Side-chain requirements of a minibinder directed at TsaE

The starting design is a helical minibinder of 73 residues that rests its first and third helices against the tRNA threonylcarbamoyladenosine biosynthesis protein TsaE from Bdellovibrionales. All structures here are models, and the effects on binding are computed estimates that no experiment has tested.

Target sequence: MSPESVALKDLPQWVAAHGDLFSEPNLILLSGEMGAGKTTLVSAVVQWLGGSKEGVSSPTFALHHQYKTPKIVVDHMDLYRLENDQDLESSGFFEVLADSDHLCFLEWSNRIEESFYQSQRSKVYVIDLKKGAKEDVREIRVRPLFQMKT

Starting design: DSEEDEDEREHRELIEFFRDLMENAEEMTEEEVYRLMDEFEDENKDMSPSQRQLFRRMKRVFEAVFARRRRRQ

Helix 3 supplies most of the interface. Its L54, M58 and V61 gather around target F116, with V61 also reaching F94, while A64 and V65 lie against target E95 and A98. Along the same helix, R57 forms a salt bridge with target D85, R60 with E89 and E95, and R68 with the loop residues D99 and D101. From helix 1, H11 and I15 meet target S115, and R19 hydrogen-bonds to the backbone of target Q118. Each round modifies the running best, initially this design, and is compared with it.

1. Replacing R with H at position 57 gives a poorer predicted binder. Histidine still lies against target F94 and F116, and binder I15 gains a contact with target S119, but the salt bridge to D85 becomes a hydrogen bond. A shorter, mostly neutral side chain is probably a weaker partner for that carboxylate.

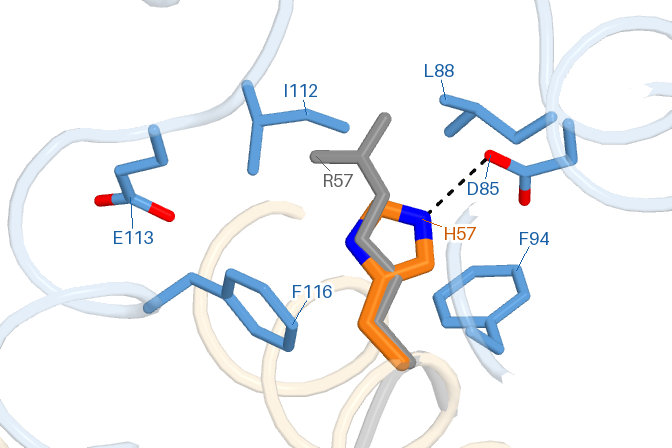
R to H at position 57, with the old side chain in gray, the new one in orange and target residues, including D85, F94 and F116, in blue. Here and below, any dashes link polar atoms that lie close in one sampled model; the text follows the consensus of the predictions, so the two can differ.

2. With E to A at position 16, the design performs about the same in silico. Neither side chain at this helix 1 position holds a steady contact with the target. Binder M58 loses its contact with target Q120 at no evident cost, and the replacement is not kept.

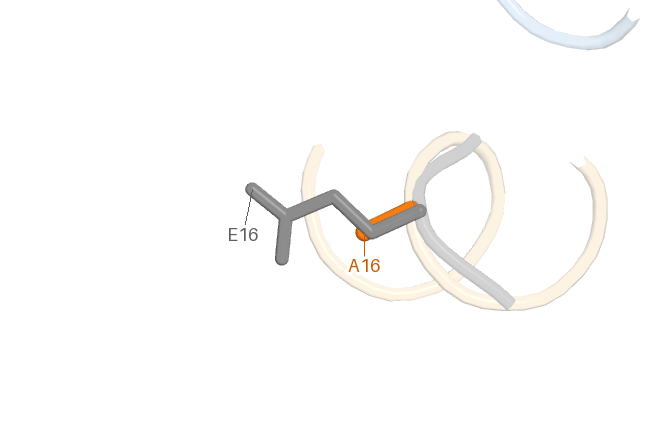
E to A at position 16, with no target residue near enough to be drawn.

3. Together, Q to S at position 53, V to L at position 61 and R to D at position 68 make a far poorer predicted binder. In the running best, Q53 grazes target D85, V61 sits among F94, F116 and Q120, and R68 pairs with D99 and D101. The variant cannot be placed reliably. Repulsion between the new aspartate and the acidic loop is plausible, as is crowding by leucine, but their effects cannot be separated.

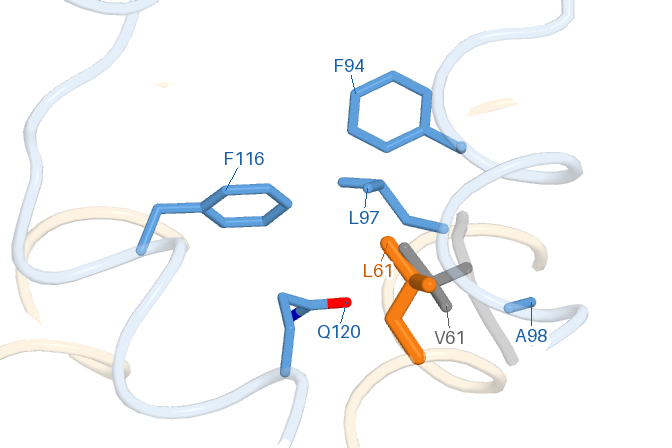
V to L at position 61, beside target F94, L97, A98, F116 and Q120.

4. The replacement R to Y at position 19 underperforms in silico by a wide margin. Arginine bonds to the backbone of target Q118 and lies along the loop residues R121 and S122, whereas the tyrosine variant has no dependable binding geometry. A rigid aromatic ring may fit this polar edge poorly.

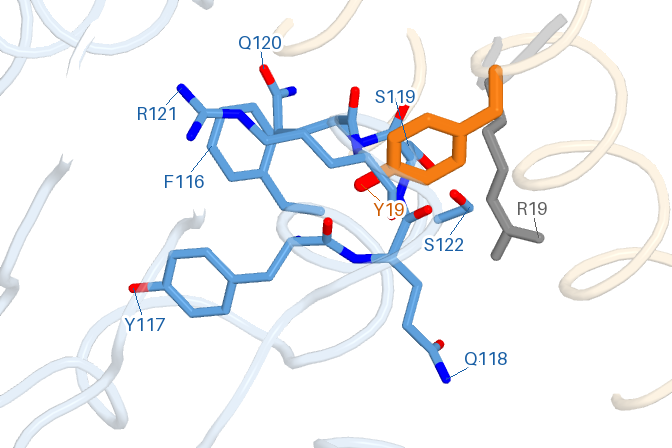
R to Y at position 19, overlaid on the earlier pose near target Q118, R121 and S122.

5. Changing R to I at position 57 yields a poorer predicted binder. Its placement is uncertain, so the new contacts are unknown. Isoleucine could in principle cover target F94 and F116 but cannot pair with D85, which suggests, as in round 1, that the charge matters.

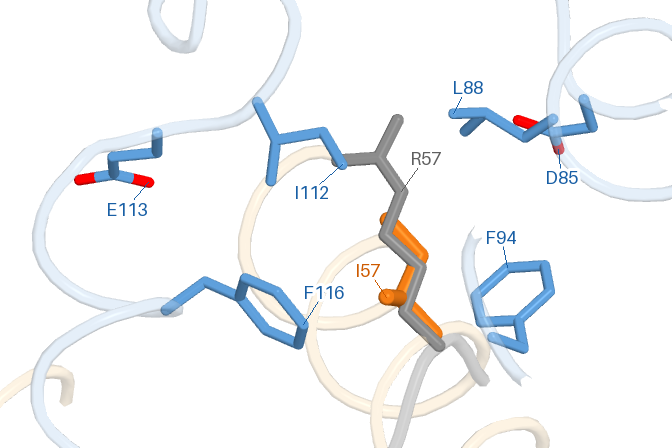
R to I at position 57, with target D85, F94 and F116.

6. A variant combining R to L at position 19, E to G at position 41 and V to L at position 61 strongly underperforms in silico. No trustworthy arrangement emerges to compare with the hold of R19 on target Q118 or of V61 on F94 and F116. Binder E41 has no steady target contact, though glycine could destabilize helix 2, where it sits. The loss cannot be assigned to any one replacement.

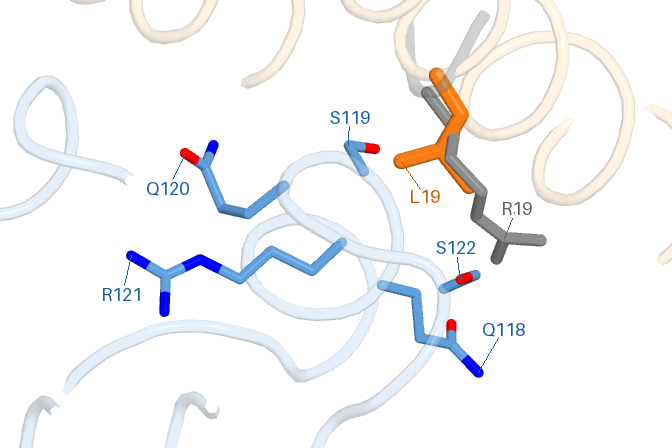
R to L at position 19, overlaid on the earlier pose beside target Q118, R121 and S122.

7. With A to N at position 64, the design is a much poorer predicted binder. The alanine methyl group rests against target E95, where helix 3 passes a target helix. The variant lacks a well-defined pose, perhaps because a larger, polar amide is hard to accommodate there.

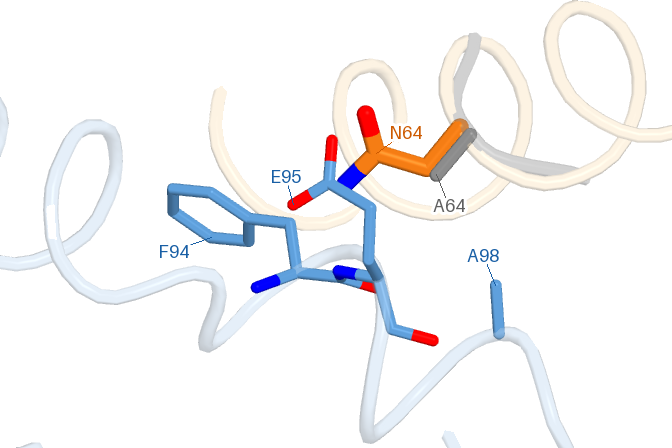
A to N at position 64, superposed on the earlier pose with target F94, E95 and A98.

8. The variant carrying R to I at position 19 underperforms in silico. Its position on the target is unresolved. Isoleucine cannot reproduce the side-chain hydrogen bond to target Q118, and its branching close to the backbone may also be awkward in helix 1.

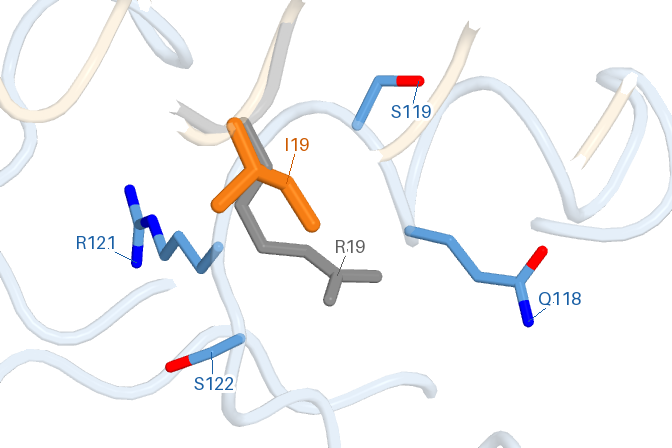
R to I at position 19, laid onto the earlier pose near target Q118, S119, R121 and S122.

9. Exchanging R for F at position 68 produces a far poorer predicted binder. Arginine forms salt bridges with target D99 and D101, and the variant finds no convincing fit. An uncharged ring presumably offers too little to this acidic loop.

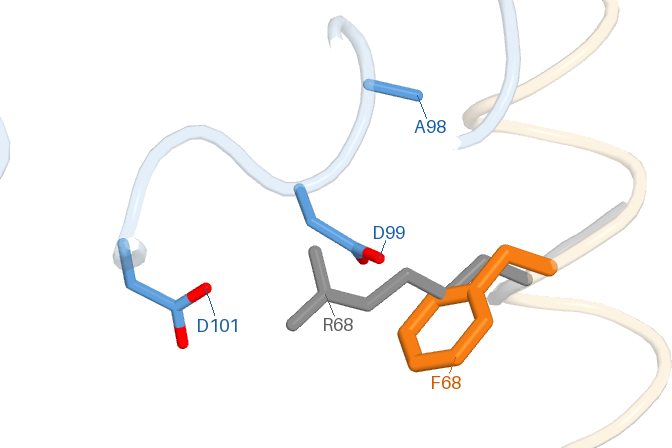
R to F at position 68, overlaid on the earlier pose with target A98, D99 and D101.

10. After I to L at position 15, the design underperforms heavily in silico. Isoleucine nestles against target S115 and Q118, while the leucine variant cannot be positioned with confidence. Since these side chains are isomers, shape is a likelier cause than size or hydrophobicity, although the contacts do not explain so large a loss.

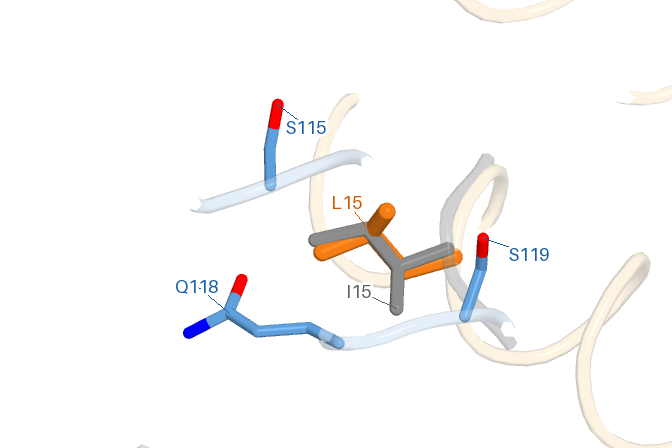
I to L at position 15, next to target S115, Q118 and S119.

11. This round combines F to W at position 18, R to E at position 57 and R to W at position 68, and the result is a far poorer predicted binder. Beforehand, F18 only brushes target S119, while the arginines pair with D85 and with D99 and D101. The variant has no reliable pose. Lost charge complementarity is a reasonable explanation, but the share of each replacement is unknown.

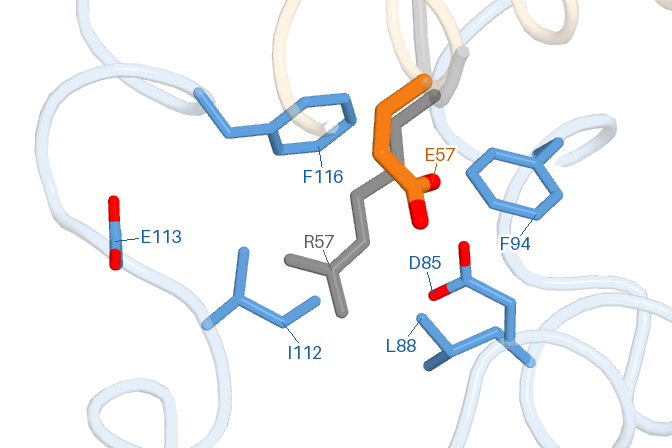
R to E at position 57, superposed on the earlier pose near target D85, F94, E113 and F116.

12. Replacing R with E at position 60 makes the design underperform greatly in silico. Arginine lies on target F94 and bridges to E89 and E95. The variant's placement is uncertain, but in the original arrangement its glutamate would face those carboxylates, probably turning attraction into repulsion.

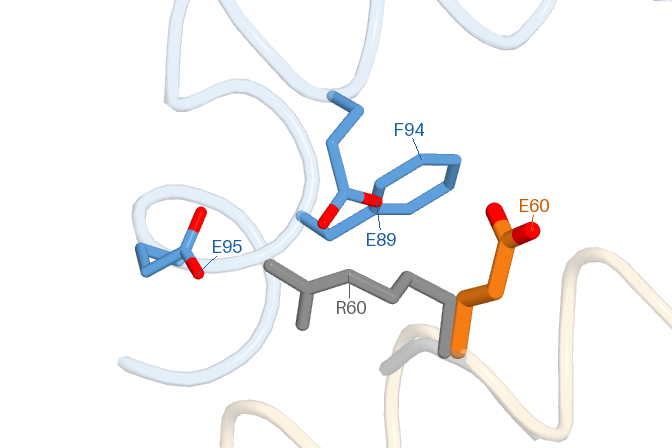
R to E at position 60, laid onto the earlier pose with target E89, F94 and E95.

13. On its own, R to L at position 19 gives a roughly equal predicted binder. The binder sits differently, however: where arginine meets target Q118, R121 and S122, leucine lies against the hydrophobic F94, I112 and F116. The tie therefore does not show that leucine can do the job of arginine in the original pose. It does suggest that this replacement alone does not account for round 6. The starting design remains the running best.

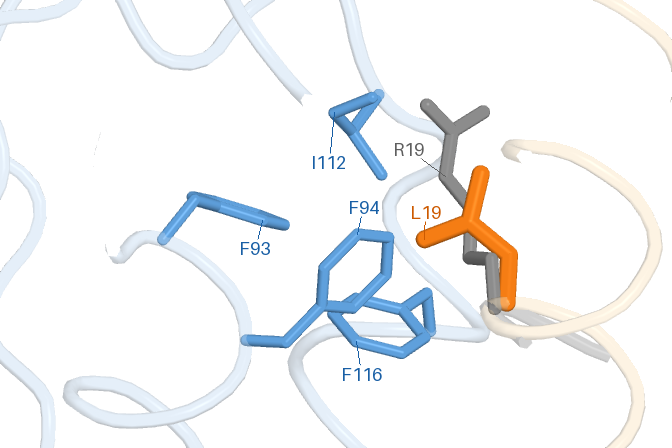
R to L at position 19, with the old binder laid onto the new pose near target F93, F94, I112 and F116.

14. The replacement R to L at position 68 results in a much poorer predicted binder. No clear pose is obtained. Leucine suits a helix but, like phenylalanine, cannot form salt bridges to target D99 and D101, which strengthens the inference that this site needs positive charge.

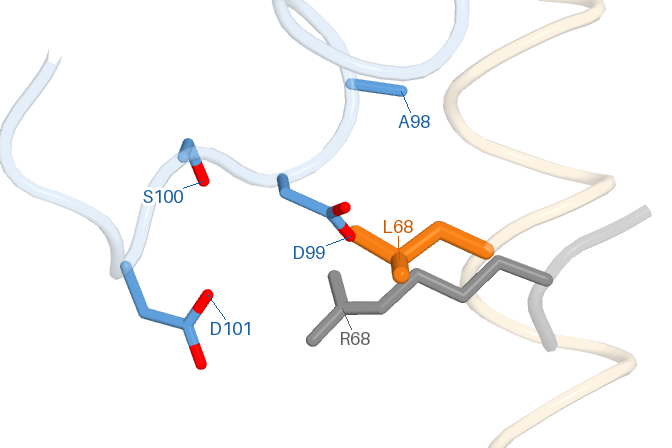
R to L at position 68, overlaid on the earlier pose beside target A98, D99, S100 and D101.

15. With A to S at position 64, the variant underperforms severely in silico. The alanine contact with target E95 gives way to an ill-defined complex. Serine adds only a hydroxyl, so bulk alone seems insufficient to explain both this result and round 7. Serine and asparagine are both more polar than alanine and less favorable in a helix, and either property may contribute.

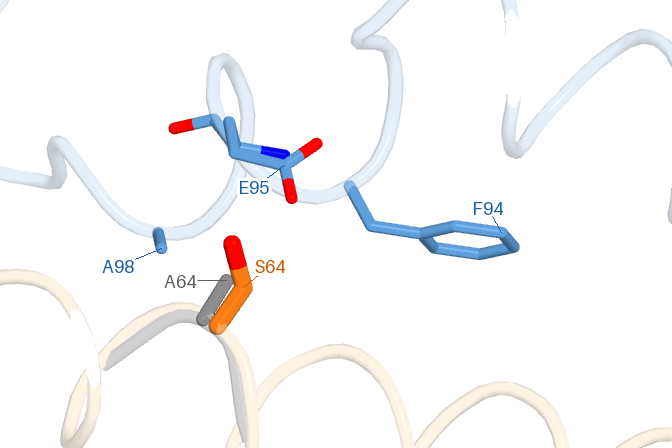
A to S at position 64, superposed on the earlier pose near target F94, E95 and A98.

16. Changing R to K at position 72 gives a better predicted binder. Arginine, at the end of helix 3, has no persistent target contact, and lysine just reaches target D101. Its charge suits the acidic loop, but so marginal a contact hardly explains the gain. This variant becomes the running best.

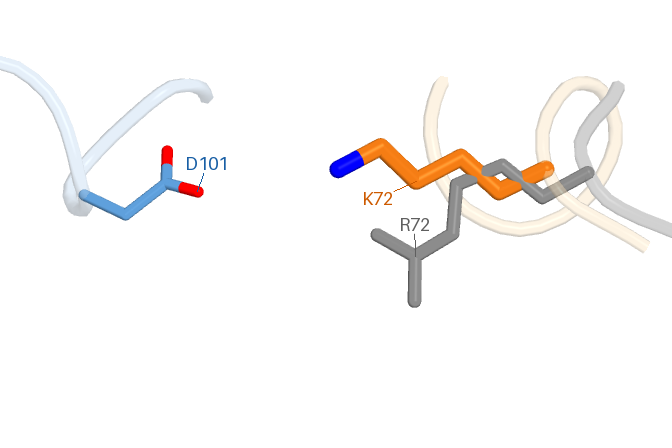
R to K at position 72, with target D101.

17. The combination of H to R at position 11, F to Y at position 18 and L to N at position 54 outperforms the running best in silico by a large margin. At position 11, histidine hydrogen-bonds to target S115, whereas arginine stays against S115 and forms a salt bridge with E113. F18 only skims target S119, while tyrosine rests on S119 and Q120 and hydrogen-bonds to the latter. L54 lies on target S115 and F116, and asparagine keeps the F116 contact while hydrogen-bonding to E113 and S115. Elsewhere, binder S50 gains a hydrogen bond to target E113, I15 reaches S119 as M58 leaves it, and V61 trades F116 for L97. The gain plausibly comes from satisfying polar groups around the hydrophobic patch, though no replacement can be credited individually. All three are carried forward with K72.

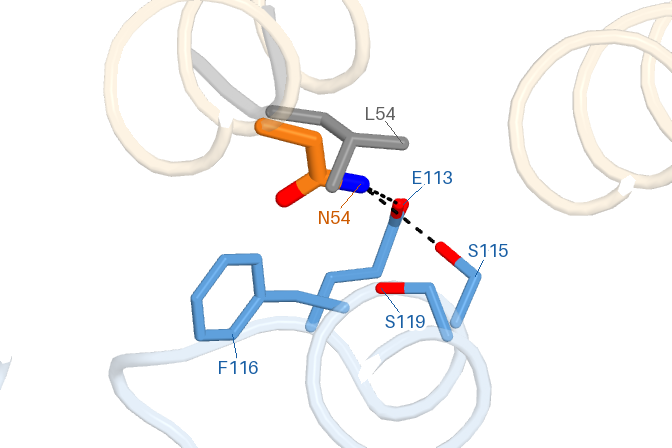
L to N at position 54, among target E113, S115, F116 and S119.

18. Introducing R to E at position 19, R to A at position 57 and R to K at position 60 makes a far poorer predicted binder. Glutamate loses the hydrogen bonds of R19 to the backbone of target Q118 and R121, and merely grazes S119. Alanine still meets target F94 and F116 but gives up the D85 salt bridge. Lysine retains target E89 and F94 but not E95. Binder S50 also loses its bond to target E113, and new contacts from Q53 to the target R111 backbone and from V61 to F116 apparently do not compensate. The combined loss of polar interactions is the likely cause, and none of the replacements is kept.

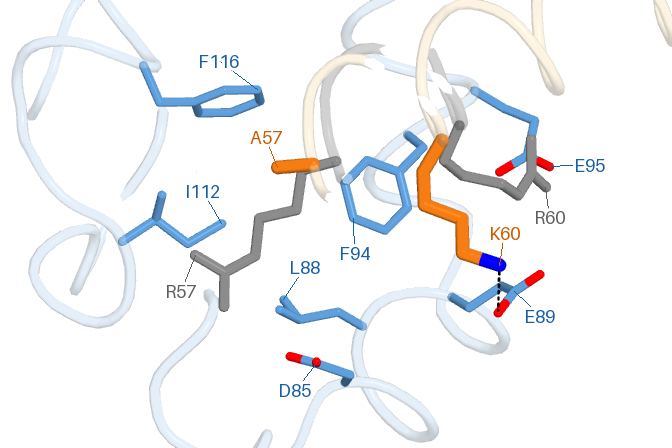
R to A at position 57 and R to K at position 60, with target D85, E89, F94, E95 and F116.

19. With R to K at position 68, the design is on a par with the running best in silico. Lysine keeps the salt bridge to target D99 but lacks the bridge to D101 and the hydrogen bond to the A98 backbone. Set beside rounds 9 and 14, this suggests that positive charge matters more here than the full reach of arginine. R68 is retained.

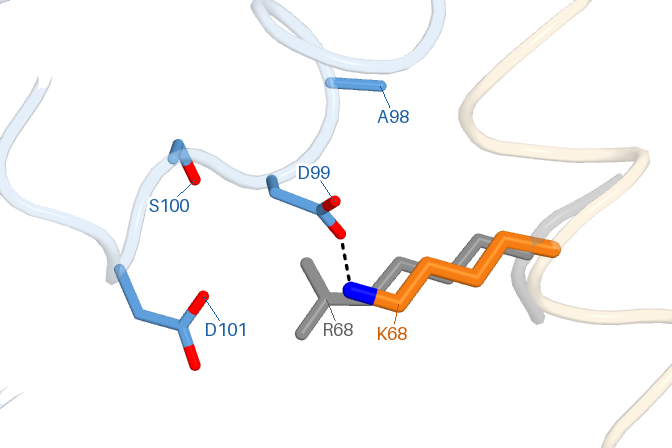
R to K at position 68, beside target A98, D99, S100 and D101.

The best design overall is that of round 17, which differs from the start by carrying R11, Y18, N54 and K72. It is a far better predicted binder than the starting design, and its interface is modeled with confidence.

Final design: DSEEDEDERERRELIEFYRDLMENAEEMTEEEVYRLMDEFEDENKDMSPSQRQNFRRMKRVFEAVFARRRRKQ

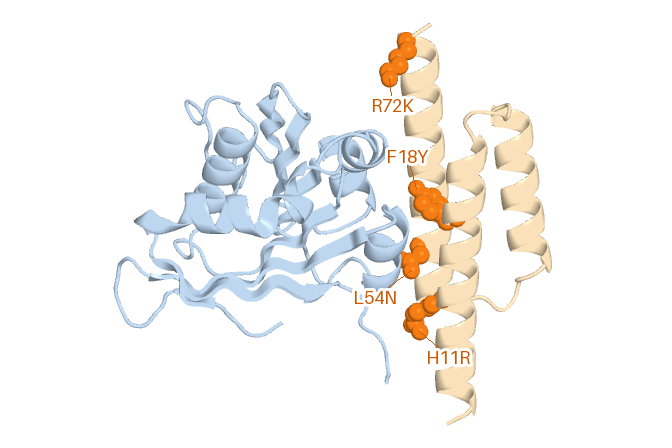
The final complex, with the target in pale blue, the binder in pale orange and the side chains that differ from the start as orange spheres.

The predictions favor a binder that covers the target's hydrophobic patch and meets the surrounding acids with positive charge. On helix 3, M58, V61 and V65 supply nonpolar contact with target F116, L97 and A98, while R57 and R60 lie on F94 and pair with D85, E89 and E95. Position 68 accepts arginine or lysine opposite target D99, and lysine is preferred to arginine at position 72. Along target E113, S115 and Q120, the predictions favor binder R11, Y18 and N54 as a set, with R19 bonding to the neighboring target backbone. Isoleucine is best kept at position 15 and alanine at position 64, where even modest replacements are costly. The predictions disfavor acidic or uncharged replacements for the helix 3 arginines that face target carboxylates, polar residues at position 64, and tyrosine or isoleucine at position 19. Leucine at position 61 appears only in unfavorable combinations, so its own effect remains unknown.